Substitutions in a nanobody against a DUF2141 protein

The target is a DUF2141 domain-containing protein from Sphingomonadales.

Target sequence: MAFEHLLPLATSIFLAAAAPGTTLDLPISNARNTKGVFHICVTAAERQFPDCSKDPAAIKRTVAATTRSVRIGGIPAGRYAVTLFHDENNNQRLDTMLGIPREGFGFSRNPAVRFGAPKFRQVEFQLVPGNNSQPIHLQYLL

Starting nanobody, numbered sequentially along the chain: QVQLVESGGGLVQVGGSLRLSCVVSGSDFSGLSLGWYRQAPGKRREMVADIVLGIARNYAGSVKGRFTISRDNAKKTSYLQMNNVKPEDTGVYYCRLVLRGTYWGQGTQVTVSS

A model of the two together, with the target as the first chain:
């Protein structure tokens, strides 16, 4: 009589293969110049948000700052947030002057940012099967 | 009001490790810009590491690869993990928070000995 009751294969197949994925378009606007790159993170990890480095499942993209839109396919349906920063000199940092960001940044749903990053609840959005769009408007405090 | 309290400083051998902590009270925490600065005797206070808007981490060139900044939002605590310390890492380490203005802790001494 089989070890088939452990069914690890069935669970893996169902979770990994069954659901159709989503496609996310990220139109990017309000960049003050096209120097350097954009660093983009798509994350479902509310507890770690906005810190993309703490989410091993986060989807990360680095694209030239000439990019007008980023298309990401194969994302499981669910609730996500997006962070973006404009790294104008390609040093992989969000540069500051006296602790104030001097390069651009953005978040999904485009909340006004004054004293810090918004909460996940303020920026989360739903990805549904098929095409989804989430425009990102860059902000510059300096 | 807003208070920052550093701890975890002390004596550490060259090549050793130390973790500094900064507990923040009196404000929100999770999305704020946080930083660690240090001041050696006779020198200016310099940036060591920071987290800008919670989305980007920056390190001084002299500590990159050896130090790691992190935070625990539930405890409102920022950490500086210092690995492979060198004599030039000796100094007073200050936690910084940017809100409407800049807030500093009172500092914690780190002394690296051979």
């Amino acid at each position: 009589m089989a070890f088939e009751h452990l069914l690890p294969l069935a669970t893996s197949i169902f979770l990994a293969a069954a659901a159709p994925g989503t496609t996310l378009d990220l139109p990017i606007s309000n960049a003050r110049n096209t120097k350097g790159v954009f660093h983009i993170c798509v994350t479902a990890a509310e507890r770690q948000f906005p810190d993309c480095s703490k989410d091993p499942a986060a989807i990360k993209r680095t694209v030239a700052a000439t990019t007008r839109s980023v298309r990401i396919g194969g994302i499981p349906a669910g609730r996500y947030a997006v962070t973006l920063f404009h790294d104008e000199n390609n040093n992989q940092r969000l540069d500051t002057m006296l602790g104030i960001p001097r390069e651009g940044f953005g978040f999904s749903r485009n909340p006004a940012v004054r004293f810090g990053a918004p909460k996940f609840r303020q920026v989360e959005f739903q990805l549904v099967p098929g095409n989804n769009s989430q425009p990102i408007h860059l902000q510059y405090l300096l | 009001q807003v208070q920052l309290v550093e701890s975890g400083g002390g004596l550490v051998q060259v090549g050793g490790s130390l973790r500094l902590s900064c507990v923040v009270s009196g404000s929100d925490f999770s999305g704020l810009s946080l930083g660690w600065y240090r001041q050696a005797p006779g020198k200016r206070r310099e940036m060591v590491a920071d987290i800008v808007l919670g989305i980007a981490r920056n390190y001084a060139g002299s500590v990159k690869g050896r130090f790691t900044i992190s935070r625990d939002n539930a405890k409102k605590t920022s950490y500086l993990q210092m690995n492979n310390v060198k004599p030039e890492d000796t100094g007073v380490y200050y936690c910084r928070l940017v809100l409407r203005g800049t807030y500093w802790g009172q500092g914690t001494q780190v002394t690296v000995s051979s």

All structures here are modelled and all binding outcomes predicted, not measured.

1. Is S33→R + R57→H + N58→V a favourable change for binding the target? No, it is predicted to be unfavourable. In the binder's CDR2, R57 forms a salt bridge with target D51 and a hydrogen bond with target S53, while N58 rests against target R93 and bonds to the backbone of L94. S33 in CDR1 only grazes target G99. The variant cannot be placed reliably, but a mostly uncharged histidine and a nonpolar valine would probably weaken those polar links. The starting design stays.

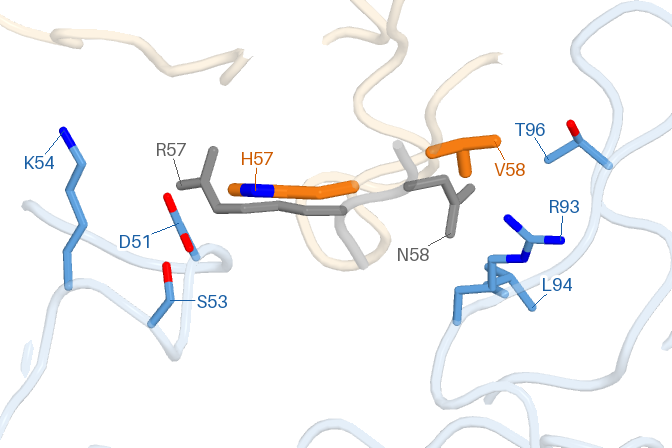
R57→H + N58→V beside target D51, S53, R93 and L94, with old side chains gray, new ones orange and target residues blue. The close-ups each come from a single predicted structure, whose polar contacts are dashed; the text goes by what most predictions agree on, which may be fewer bonds.

2. Does V52→P + L99→S compromise binding relative to the starting design? No, it is a predicted improvement, and both substitutions carry forward. P52 in CDR2 keeps valine's contacts with target L94 and T96 but gives up P101, and binder A56 loses target L94. Position 99 in CDR3 only brushes target F115 either way. The contacts do not explain the gain; proline may steady its loop, or serine may suit a position that buries little against the target.

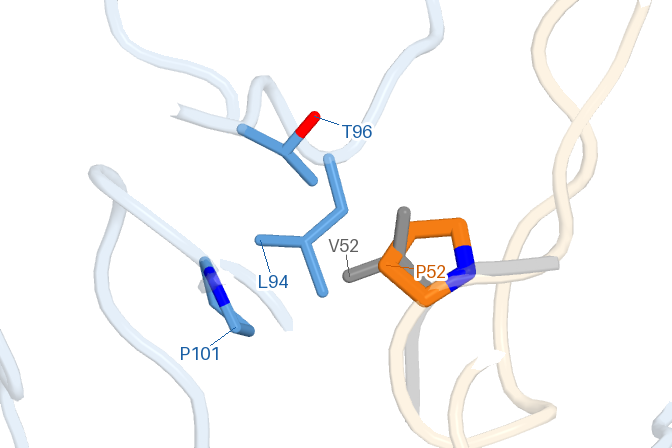
V52→P beside target L94, T96 and P101.

3. What consequence does G31→I + Y59→M + R96→E have for binding? Predicted binding becomes stronger, and all three are kept. Binder positions 31 in CDR1 and 59 in CDR2 retain their backbone hydrogen bonds to target A117 and R93, respectively. In CDR3, E96 gives up arginine's bond and packing with target L98, and binder L53 leaves target G116. However, binder L32 now lies against target P101 and F115 and bonds to the F115 backbone. That closer fit may outweigh the losses, though no single substitution can be credited.

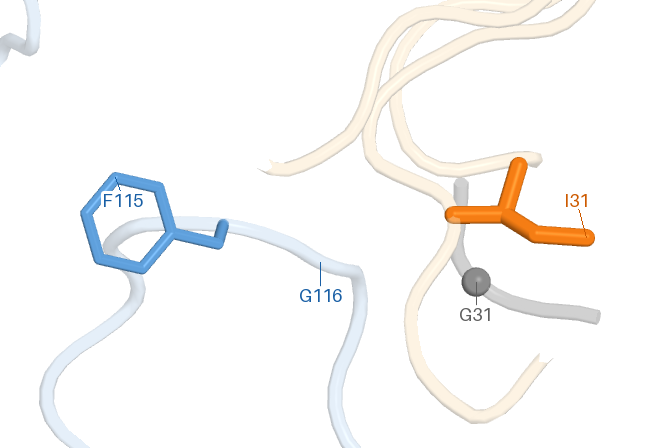
G31→I near target F115 and G116, with the old binder laid onto the new pose.

4. Were the binder to carry G54→N + I55→L + R100→H, how would it fare? It is predicted to do far worse than the best design so far. In CDR2, N54 touches target P50 and D51 but lacks glycine's backbone bond to D51, and binder I31 loses its bond to target A117. L55 meets the same largely hydrophobic patch as isoleucine, target P50, T83, F85, L94 and F107, and H100 in CDR3 still meets target F115. Lost backbone bonds or leucine's different shape could be responsible.

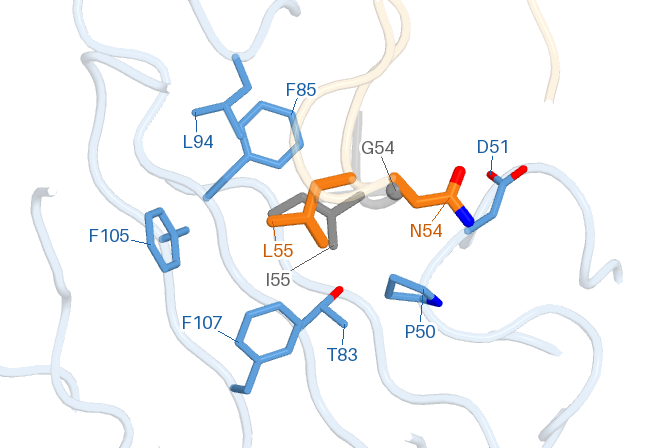
G54→N + I55→L among target P50, D51, T83, F85, L94 and F107.

5. Does S30→A + I55→R reduce the binder's affinity for the target? Yes, predicted affinity falls sharply. S30 in CDR1 only skims target F115 and G116, whereas binder I55 sits in the hydrophobic patch around target F85. No dependable arrangement emerges for this variant. The likelier cause is the long, charged arginine, which would be costly to bury among nonpolar side chains.

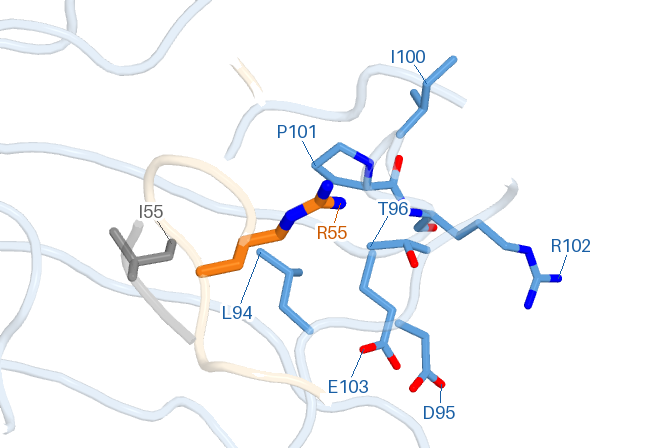
I55→R near target L94, D95, T96 and P101, with the variant laid onto the earlier design's pose.

6. How does the P52→I + L53→I variant stack up against the best design so far? Its predicted binding is far behind. Binder P52 rests on target L94 and T96, and its neighbour L53 on target P101, F105 and A117. The new contacts are unknown because the variant's placement is uncertain. Both replacements are hydrophobic, so shape may be the problem: isoleucine branches next to the backbone and could crowd this stretch of CDR2.

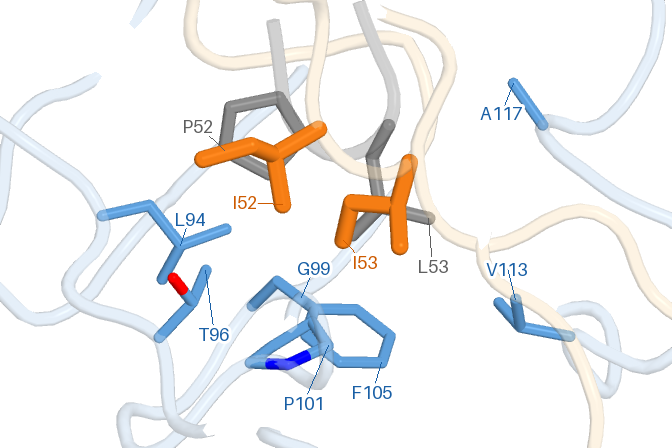
P52→I + L53→I beside target L94, T96, P101, F105 and A117.

7. Could you say whether I31→G + S99→L is a favourable change? It is unfavourable in the prediction. Both substitutions restore starting residues, and their own contacts hardly change: G31 bonds to the backbone of target A117, and L99 grazes target F115. Binder L32, however, loses its packing on target P101 and G116 and its bond to F115. New contacts from binder Y37 to target G99 and binder L53 to target G116 apparently do not compensate. Glycine may leave CDR1 too flexible, although its effect is not isolated.

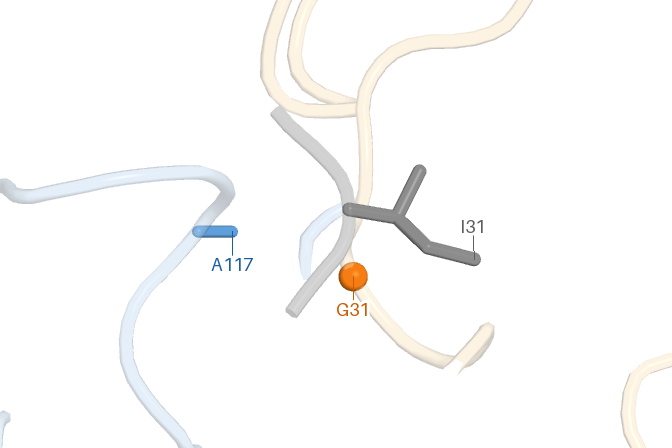
I31→G beside target A117, with the old binder laid onto the new pose.

8. Does I31→S compromise binding relative to the best design so far? No, it is a large predicted improvement, and S31 carries forward. Its backbone bond to target A117 remains, and the gains appear elsewhere. Binder D28 forms a salt bridge with target K119, while binder S30 and framework N73 bond to the backbones of target A117 and R47, respectively. In exchange, binder L32 leaves target P101 and binder S33 loses a bond to target G99. This lone substitution earns the credit, perhaps because a small polar side chain lets its neighbours settle against the target.

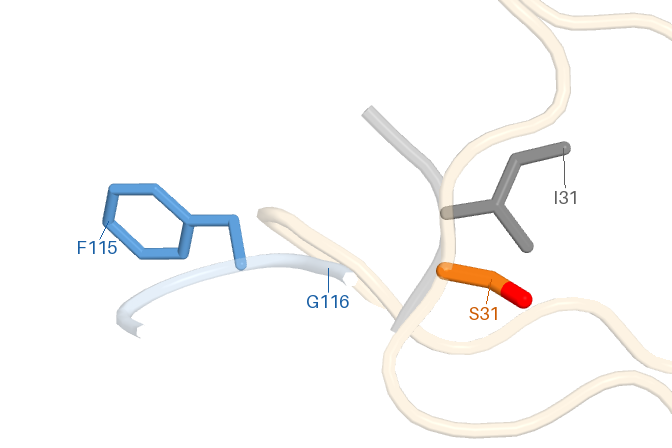
I31→S near target F115 and G116.

9. What does L32→P + S33→P do to binding? Predicted binding becomes much weaker. In CDR1, L32 nestles against target F115, G116 and L141, whereas P32 makes no lasting contact, and position 33 shifts from target G99 to G116. Hydrogen bonds from binder S30, R71 and N73 disappear, although binder Y37 and G54 gain others. Proline restricts the backbone and has no amide hydrogen to donate, so two in succession probably distort the loop.

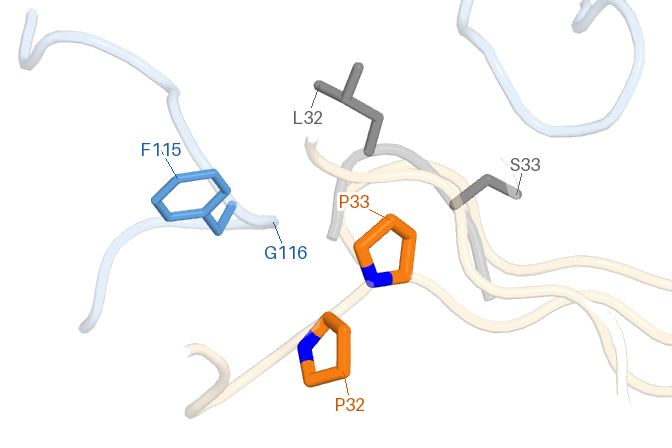
L32→P + S33→P near target F115 and G116, with the old binder laid onto the new pose.

10. If the binder carried L53→R + S99→A, how would it fare? It is expected to bind far worse than the best design so far. Binder L53 lies among target P101, F105, F107 and A117, while binder S99 scarcely reaches target F115. The modelling gives no trustworthy complex, so the explanation is an inference: arginine brings a charge to a nonpolar, partly aromatic surface that suits leucine.

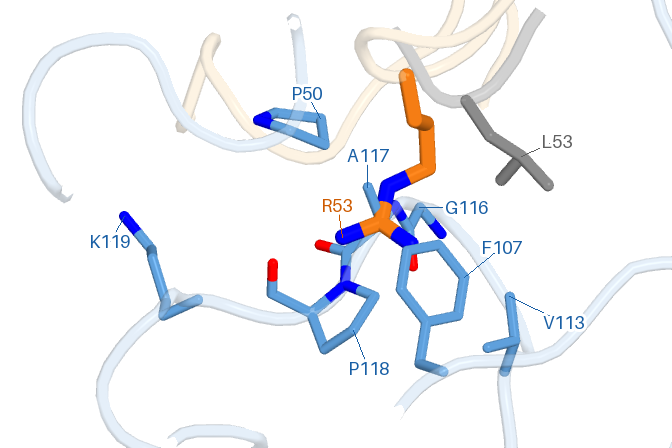
L53→R near target P50, F107, V113 and A117, with the variant laid onto the earlier design's pose.

11. Does S30→G + S33→T + P52→T reduce affinity? Yes, the predicted reduction is large. Locally, little looks amiss: binder G30 still bonds to target A117, T33 adds a bond to the backbone of target G99, and T52 adds contact with target P101. Binder L32 and G54 also gain contacts. But binder D50, N58 and R71 lose their hydrogen bonds to target T96, L94 and K54, respectively. The loops may have shifted at the expense of the wider interface, though the contacts alone do not explain so large a drop.

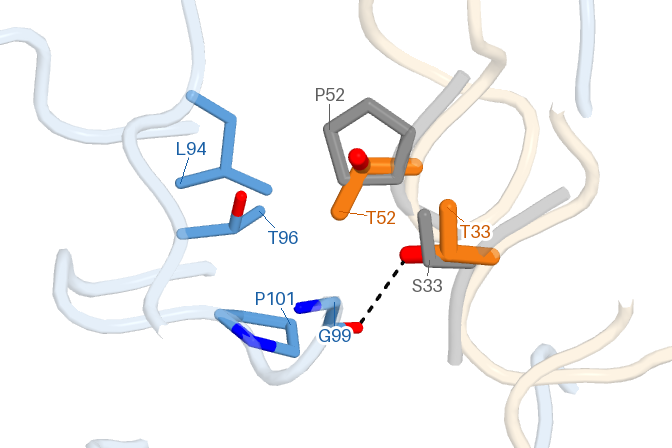
S33→T + P52→T beside target L94, T96, G99 and P101.

12. Where does D28→W + I55→Q stand against the best design so far? It is far behind on predicted binding, with no reliable placement on the target. Tryptophan cannot reproduce the salt bridge from binder D28 to target K119, and glutamine puts a polar amide where binder I55 meets target F85, L94 and F107. Either mismatch could account for the loss.

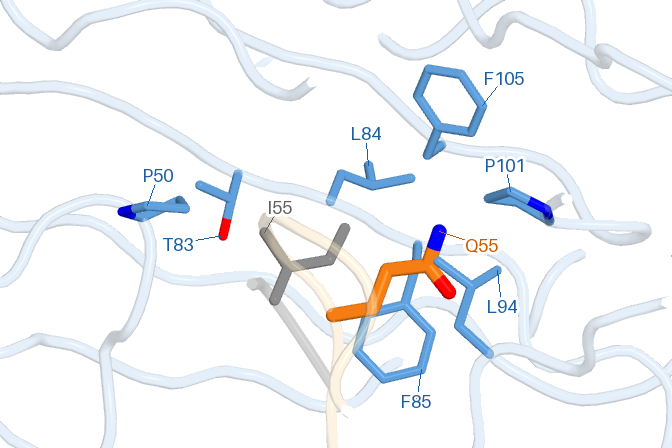
I55→Q near target P50, T83, F85 and L94, with the variant laid onto the earlier design's pose.

13. Would you call S31→T + E96→R a favourable change? Yes, the prediction is favourable, and both are kept. Binder T31 remains small and polar and preserves the backbone bond to target A117. In CDR3, E96 hardly reaches target G99, whereas the restored arginine bonds to the backbone of target L98. Binder D50 loses its bond to target T96, and binder V98 leaves target G99. Arginine's reach and ability to donate hydrogen bonds may explain the gain, but threonine could also contribute.

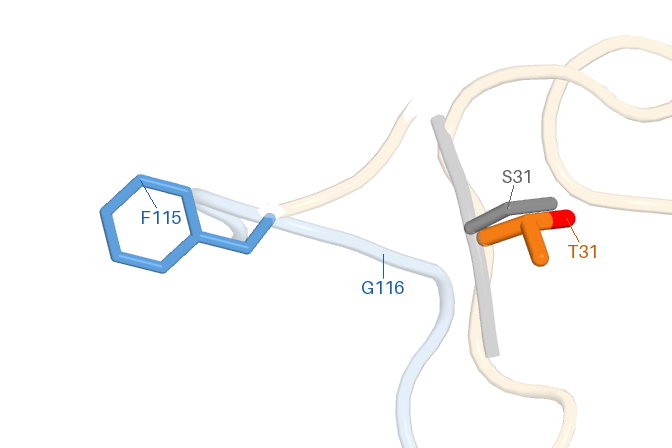
S31→T near target F115 and G116.

14. Does I55→L + R57→G compromise binding? Yes, predicted binding suffers greatly. Binder L55 keeps target T83, F85 and L94 but loses P50 and F107. Glycine at binder position 57 removes the salt bridge to target D51 and the bond to S53, leaving a glancing contact with target R93. New bonds from binder D50 and A56 apparently cannot make up for this. Both designs containing L55 fare badly, which suggests a preference for isoleucine, though neither tests leucine alone.

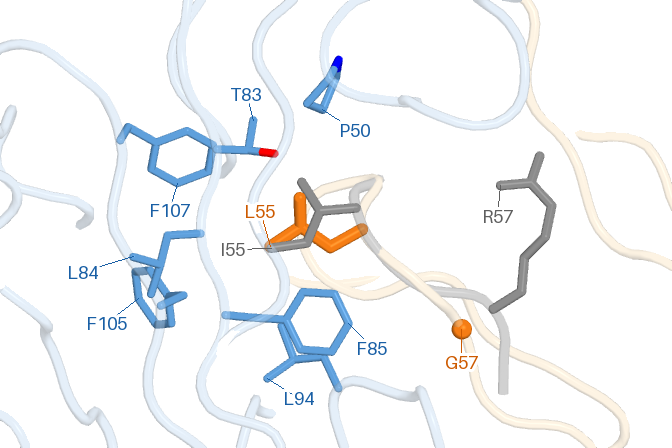
I55→L + R57→G with target P50, T83, F85, L94 and F107.

15. What consequence does D28→S + T31→I have for binding? Predicted binding becomes much weaker, so neither is kept. Binder S28 loses aspartate's hold on target K119, and I31 lacks threonine's backbone bond to target A117. Binder S30 also loses its bond to A117, and binder N73 its bonds to target R47 and F49. This echoes design 8 and suggests that isoleucine at 31 unsettles the surrounding polar contacts, although removing the charge at 28 may matter too.

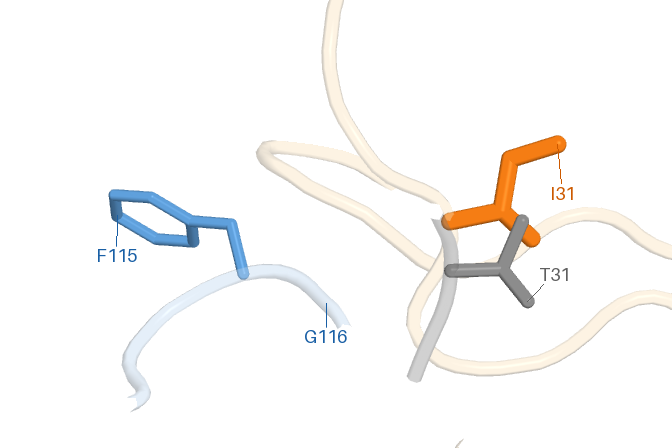
T31→I near target F115 and G116.

The best design overall is design 13. It differs from the start by G31→T + V52→P + Y59→M + L99→S and is predicted to bind far better, with a confidently modelled interface.

Final sequence: QVQLVESGGGLVQVGGSLRLSCVVSGSDFSTLSLGWYRQAPGKRREMVADIPLGIARNMAGSVKGRFTISRDNAKKTSYLQMNNVKPEDTGVYYCRLVSRGTYWGQGTQVTVSS

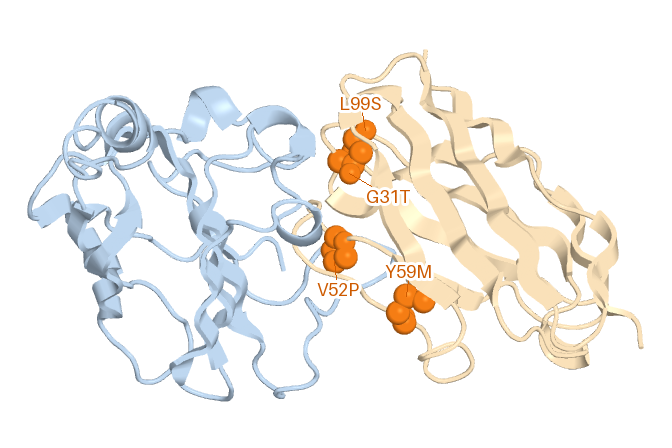
The whole final complex, with the target pale blue, the binder pale orange and side chains that differ from the start as orange spheres.

What, then, does this target want from a binder? The predictions favour a hydrophobic centre in CDR2, with I55 against target P50, T83, F85, L94 and F107, L53 against target P101, F105 and A117, and P52 against target L94 and T96. Beside it, they favour a positive R57 for target D51 and a polar N58 for the backbone of target L94.

In CDR1, they favour a small polar residue at 31, the only position changed on its own, along with an acidic D28 near target K119 and a hydrophobic L32 against target F115. Binder S30, N73 and R96 add hydrogen bonds to the target's backbone.

The predictions disfavour designs with charged or polar residues at binder positions 53 or 55, leucine and isoleucine swapped there, prolines at 32 and 33, a bulky isoleucine at 31, or the loss of D28 or R57. Most of these preferences come from combined substitutions, so each position's share remains an inference.